# Designing a minibinder against a DUF3168 domain-containing protein

A site built mostly from strands and loops poses a mixed chemical problem. Nonpolar side chains lie among charged ones and exposed backbone groups, so a binder must cover the greasy parts without stripping water from polar atoms that it cannot pair. The target here, a DUF3168 domain-containing protein from Streptomycetaceae, presents such a surface to a helical minibinder of 87 residues.

Target sequence: MRIDPVAVVFAFLSARKDLAGHVTGDLVGREPSETTIYLEHAGGHRVVRDRMDRADITYQVYAEDRSVAAELAYRVREALLEELPGRAVGEALVLDAAEAISPRYFPDTTSREHTYQGEVTVFITDS

Starting binder: LSEAEMTILAMRRFYRKVVEDDDDGGGDDDDDKKKREEMKTETEEIYKEFVKLVKRAEEKKPVNPPIVYSKLLEIFKSSVRSIIRKQ

Every structure and every effect on binding below is computed, reflecting a model's judgment of the interface rather than a measurement. Each design is made from the best one so far, called the parent, and compared with it. Substitutions are always in the binder.

## R56N/K86W

R56, on helix 2, lies against target D96 and A98, forming a salt bridge with D96 and a hydrogen bond to the A97 backbone. K86, on helix 3, sits near the like-charged target R49.

The design ranks level with the parent and is not kept. N56 only grazes target D96, as W86 does R49. Relief of repulsion may offset the lost arginine contacts, or neither change may matter much here.

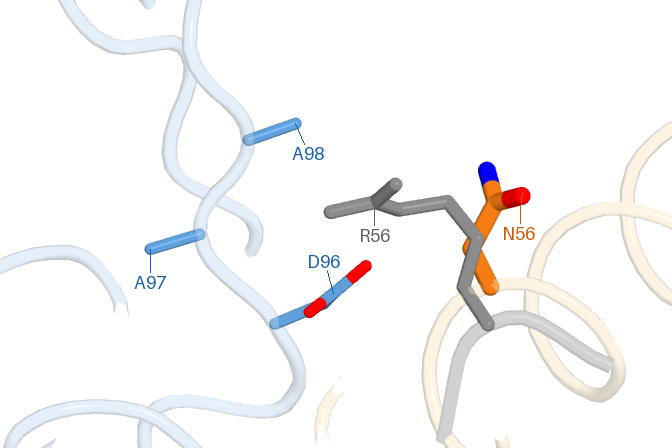
R56N beside target D96, A97 and A98, with the old side chain gray, the new one orange and target residues blue. Here and below, any dashes link polar atoms that lie close in one sampled model; the text follows the consensus of the predictions, so the two can differ.

## E42Q/I75V

E42, on helix 2, forms a salt bridge with target R49, while I75, on helix 3, rests on target R51 and T125.

The prediction hardly moves, so the parent stays. Q42 loses the bridge, V75 touches target V48 and R51, and binder S79 settles against V48. This repacking may compensate for what is lost.

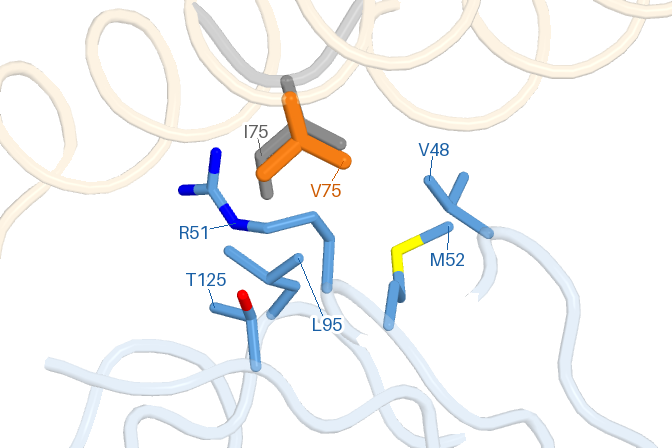
I75V among target V48, R51, M52 and T125.

## L72A/K86H

Both positions are on helix 3, where L72 contacts target L95 and K86 lies near target R49.

This design comes out about even and is set aside. A72 loses its contact and H86 just brushes R49. Binder E45 and E49 gain salt bridges to target arginines, perhaps balancing the hydrogen bonds that binder R56 and K71 no longer make to the target backbone.

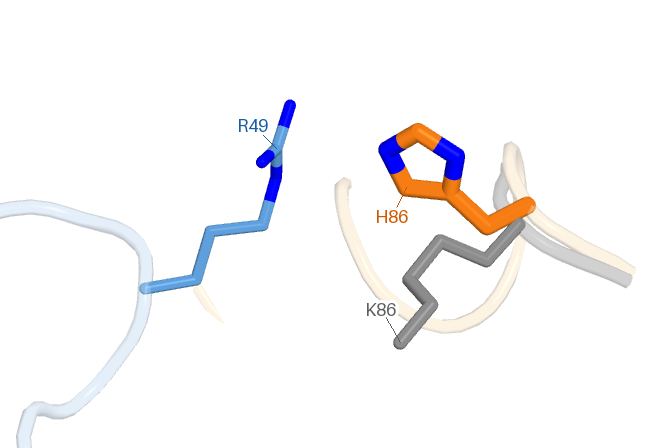
K86H near target R49, with the parent laid onto the new pose.

## I75W/S79I

I75 lies on target R51 and T125, and S79, a helical turn away, grazes target V48.

The design ranks lower and is dropped. It cannot be placed reliably on the target, so there are no new contacts to read. Enlarging both side chains plausibly overcrowds this face of helix 3.

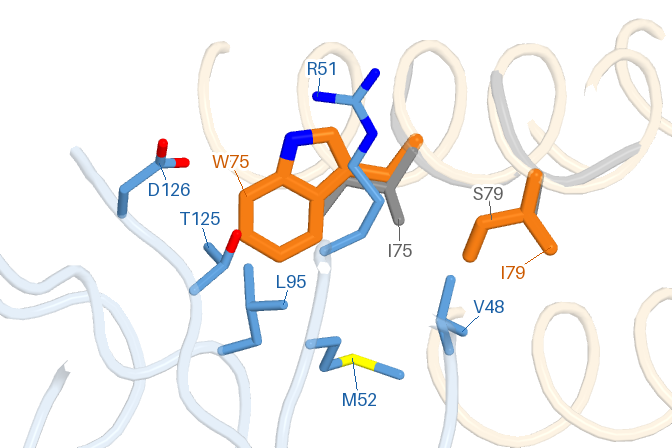
I75W/S79I laid onto the parent's pose, near target V48, R51, M52 and T125.

## E49L/I75L

Binder E49, on helix 2, touches target V47, while I75 covers target R51 and T125.

Predicted binding is essentially unchanged, and the parent remains. The binder shifts: L49 meets target L95, D96 and F123, and L75 keeps R51. Binder F50 and L53 both leave target M52, so the design seems to trade one set of contacts for another.

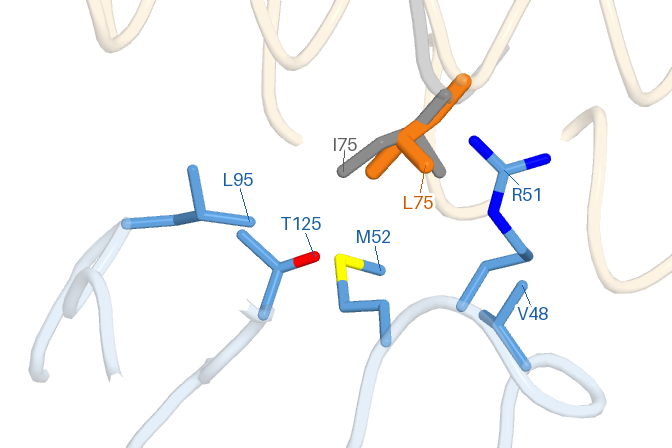
I75L among target V48, R51, M52 and T125.

## K60I/P62T

K60, on helix 2, hydrogen-bonds to the backbone of target L81. P62, in the following loop, leans on target P85.

The pair is predicted to stabilize the complex greatly, and this design becomes the parent. I60 now covers target P85, and T62 hydrogen-bonds to the backbone of P85 and G86. Binder V63 and N64 also engage G86, and I67 reaches target L93. Unlike proline, threonine can donate hydrogen bonds, which probably helps seat the loop, although neither substitution is tested alone.

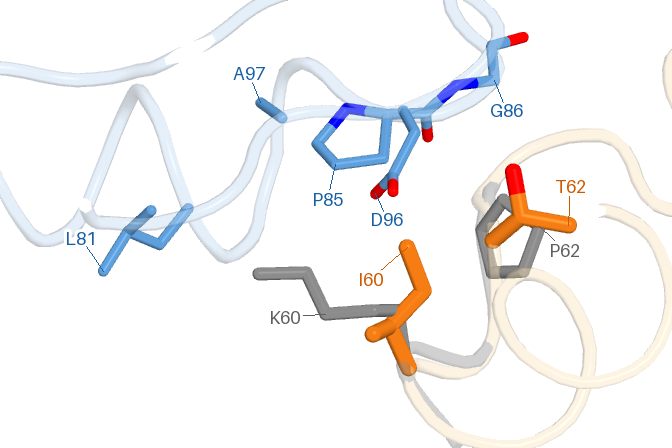
K60I/P62T beside target L81, P85 and G86.

## T62W/S79W

T62 bonds to the backbone of target P85 and G86, while S79 lightly touches target V48.

The design falls far behind in the prediction and is discarded. No dependable pose emerges. Tryptophan removes the threonine hydroxyl and adds bulk at both sites, and either effect could be responsible.

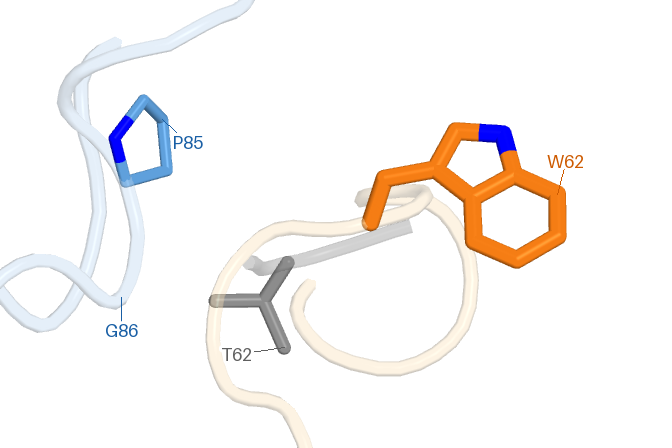
T62W laid onto the parent's pose beside target P85 and G86.

## E59R/K86D

Neither E59, on helix 2, nor K86 holds a lasting target contact in this parent.

The design ranks higher, and both substitutions carry forward. D86 forms a salt bridge with target R49, and binder R56 regains target A98. Charge pairing, which the earlier tryptophan and histidine did not supply, is the likeliest reason. R59 has no steady partner but could contribute indirectly.

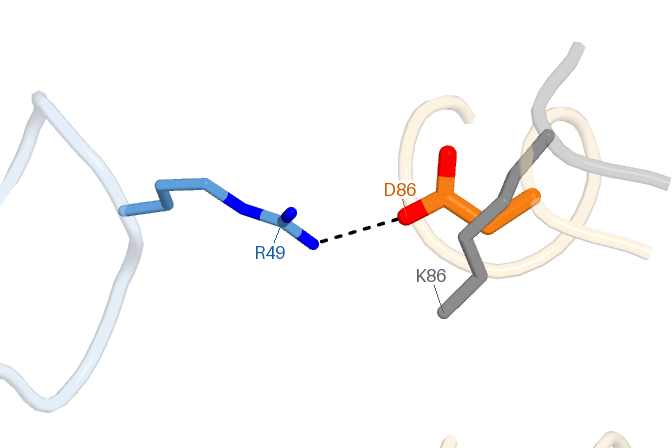
K86D beside target R49.

## I60M/V63F

I60 rests on target P85. V63, in the loop, makes a backbone-to-backbone hydrogen bond with P85 and touches target G86.

This is expected to be a much weaker binder, so the parent stays. M60 and F63 still touch P85 and G86 respectively, but that backbone bond disappears, along with the bonds from binder T62 and N64 to G86. The larger side chains probably pry the loop away.

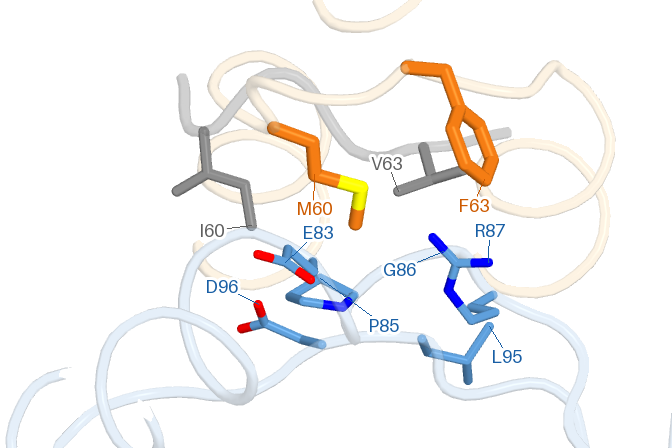
I60M/V63F near target E83, P85, G86 and R87.

## I46V/R56K

I46, on helix 2, has no persistent target contact. R56 engages target D96, A97 and A98.

The design ranks far lower and is not kept. K56 retains the salt bridge and backbone hydrogen bond, losing only A98, and V46 remains off the target. The contacts do not explain so large a drop; I46 may support the binder's own fold.

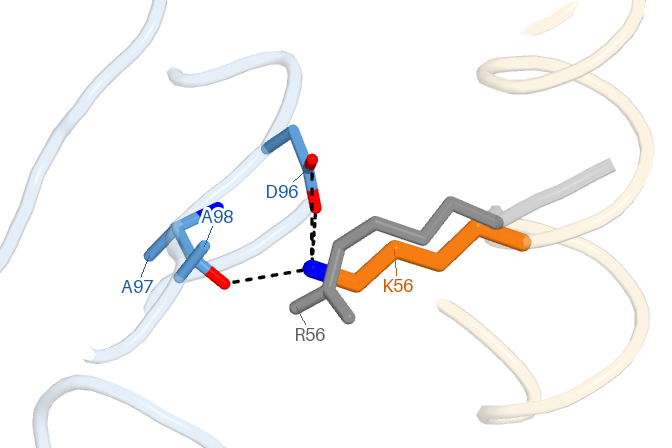
R56K beside target D96, A97 and A98.

## I46A/V68A

I46 again starts without a steady target partner, while V68, on helix 3, sits against target G86.

These substitutions are predicted to destabilize the complex severely and are dropped. The binder's placement becomes uncertain. Trimming both side chains to alanine may leave cavities within the binder or at the interface.

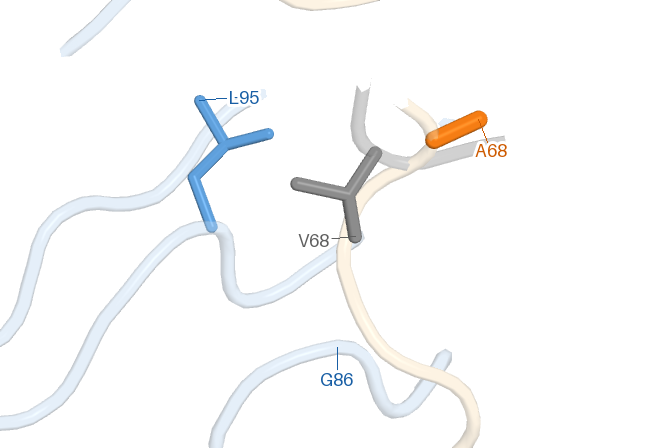
V68A laid onto the parent's pose near target G86 and L95.

## E49K/R56N

Binder E49 now only skims target F123, and R56 spans target D96 to A98.

The design comes out behind the parent, which stays. K49 touches target V47, and N56 hydrogen-bonds to D96 and the A97 backbone but loses the salt bridge and A98. Those losses may matter, yet R56N appeared earlier in a neutral design, so the changed context or E49K could be the cause.

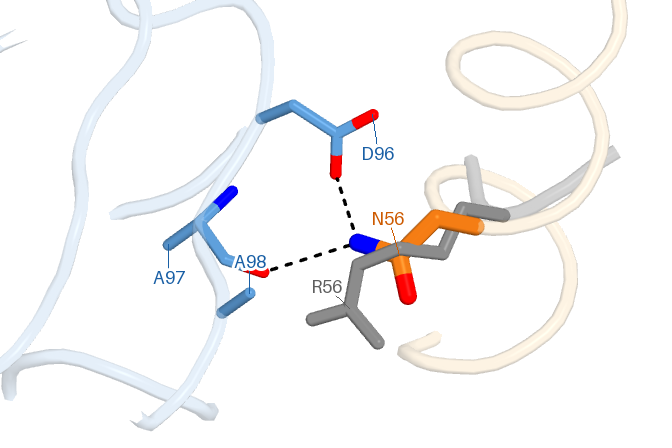
R56N with target D96, A97 and A98.

## L72I/E74R

On helix 3, L72 contacts target L95, and E74 forms a salt bridge with target R51.

Much weaker binding is predicted, and the design is set aside. I72 still reaches L95, whereas R74 has no stable partner. Since L72A was tolerated in an earlier pair, charge reversal near R51 is the stronger suspect, though branched isoleucine might also strain the helix.

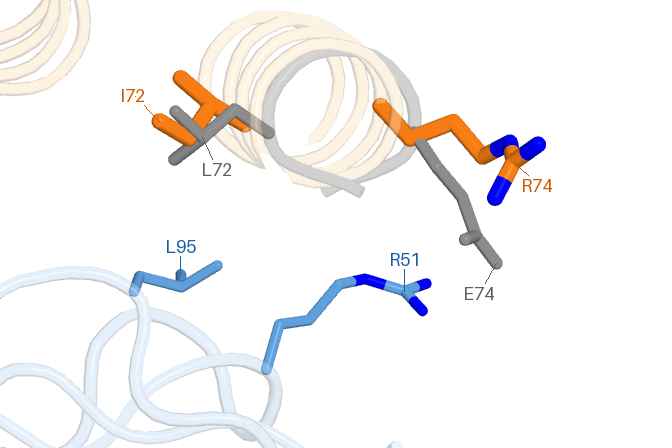
L72I/E74R beside target R51 and L95.

## K71R/S79G

K71, on helix 3, lies across target L93, L95 and T125 and bonds to the D126 backbone, close to the positive R51. S79 presses on target V48.

The design comes out far ahead in the prediction and becomes the parent. R71 keeps L93 and the backbone bond, adding a hydrogen bond to T125 and a salt bridge with D126. Arginine's broad charged tip seems suited to these polar groups. G79 scarcely meets V48 and may let the helix settle, as binder I75 gains target M52. Either substitution could drive the gain.

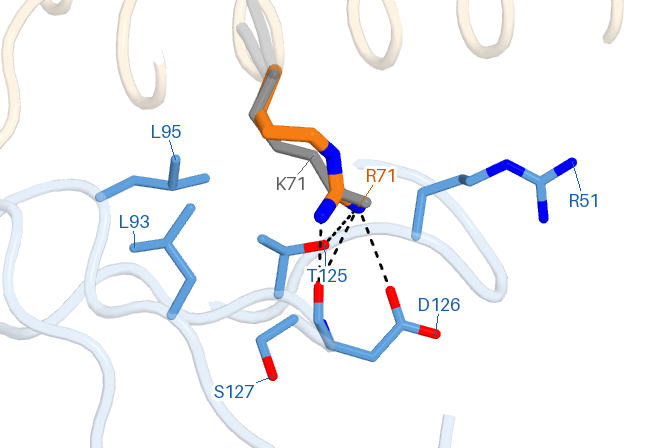
K71R among target R51, L93, T125 and D126.

## R71N/G79Y

R71 engages target L93, T125 and D126, while G79 sits at the edge of contact with target V48.

The design ranks far below the parent and is discarded. N71 keeps only L93. Y79 lies against V48, but binder F50 loses V48 and L53 loses target D96. Asparagine is probably too short for the polar contacts, and tyrosine may wedge the surfaces apart.

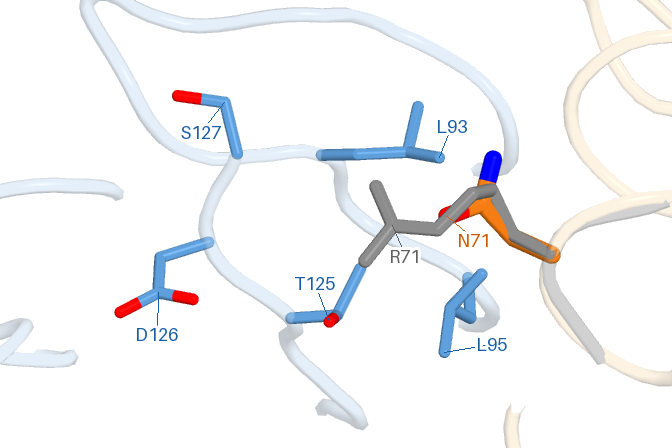
R71N near target L93, T125 and D126.

## I46S/N64K

I46 brushes target V48, and N64, in the loop, hydrogen-bonds to the backbone of target G86.

The result is expected to be a far weaker binder, and the parent is retained. Neither new residue holds a target contact. Binder T62 and V68 also lose G86, and V63 loses its bond to target P85. Lysine may unseat the loop, while serine may disturb the fold.

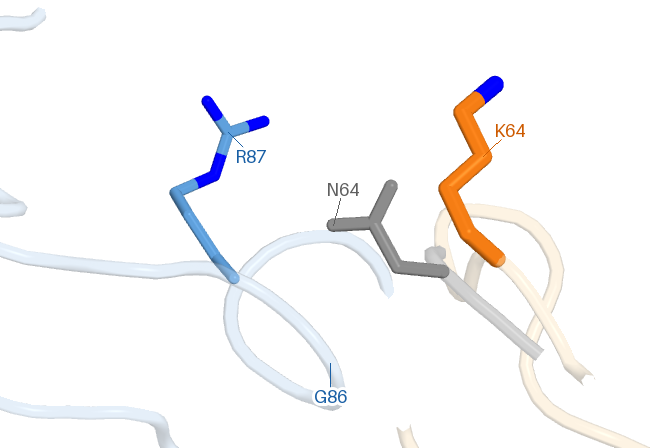
N64K beside target G86 and R87.

## E59R/K60I/P62T/K71R/S79G/K86D

The best design overall carries these substitutions and ranks far above the start, with a confidently predicted interface.

Final binder: LSEAEMTILAMRRFYRKVVEDDDDGGGDDDDDKKKREEMKTETEEIYKEFVKLVKRAERIKTVNPPIVYSRLLEIFKSGVRSIIRDQ

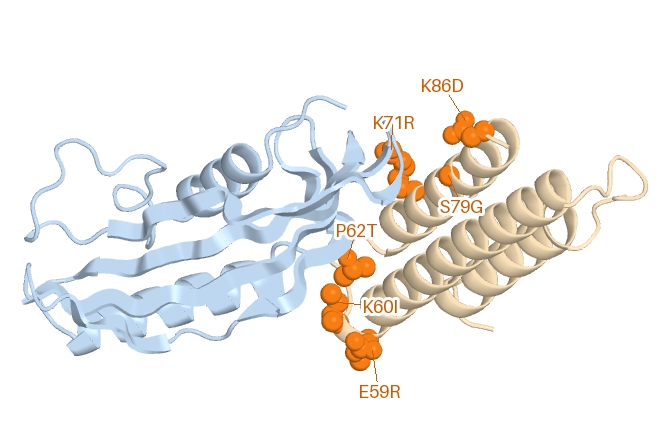
The final complex, with the target pale blue, the binder pale orange and side chains that differ from the start as orange spheres.

## What this target wants from a binder

The predictions favor a loop fitted closely to the backbone of target P85 and G86. Binder T62 and N64 supply small hydrogen-bonding residues, V63 pairs through its backbone, and I60 and V68 add compact nonpolar contact.

They also favor complementary charges: arginine at binder position 71 for target T125 and D126, and aspartate at 86 for target R49. Keeping R56 opposite target D96, and an acid at 74, looks prudent. Binder F50, L53, L72 and I75 cover the target's nonpolar V48, M52, L95 and F123, with some tolerance for other aliphatic residues at 72 and 75 in the starting design.

Position 79 fares best when small. The predictions disfavor designs that add bulk there or at 62 and 63, place tryptophan at 75 or lysine at 64, or trim V68. Every design that shrinks I46 also ranks far lower, although that residue hardly meets the target. Because all substitutions come in pairs, these preferences for single positions remain inferences.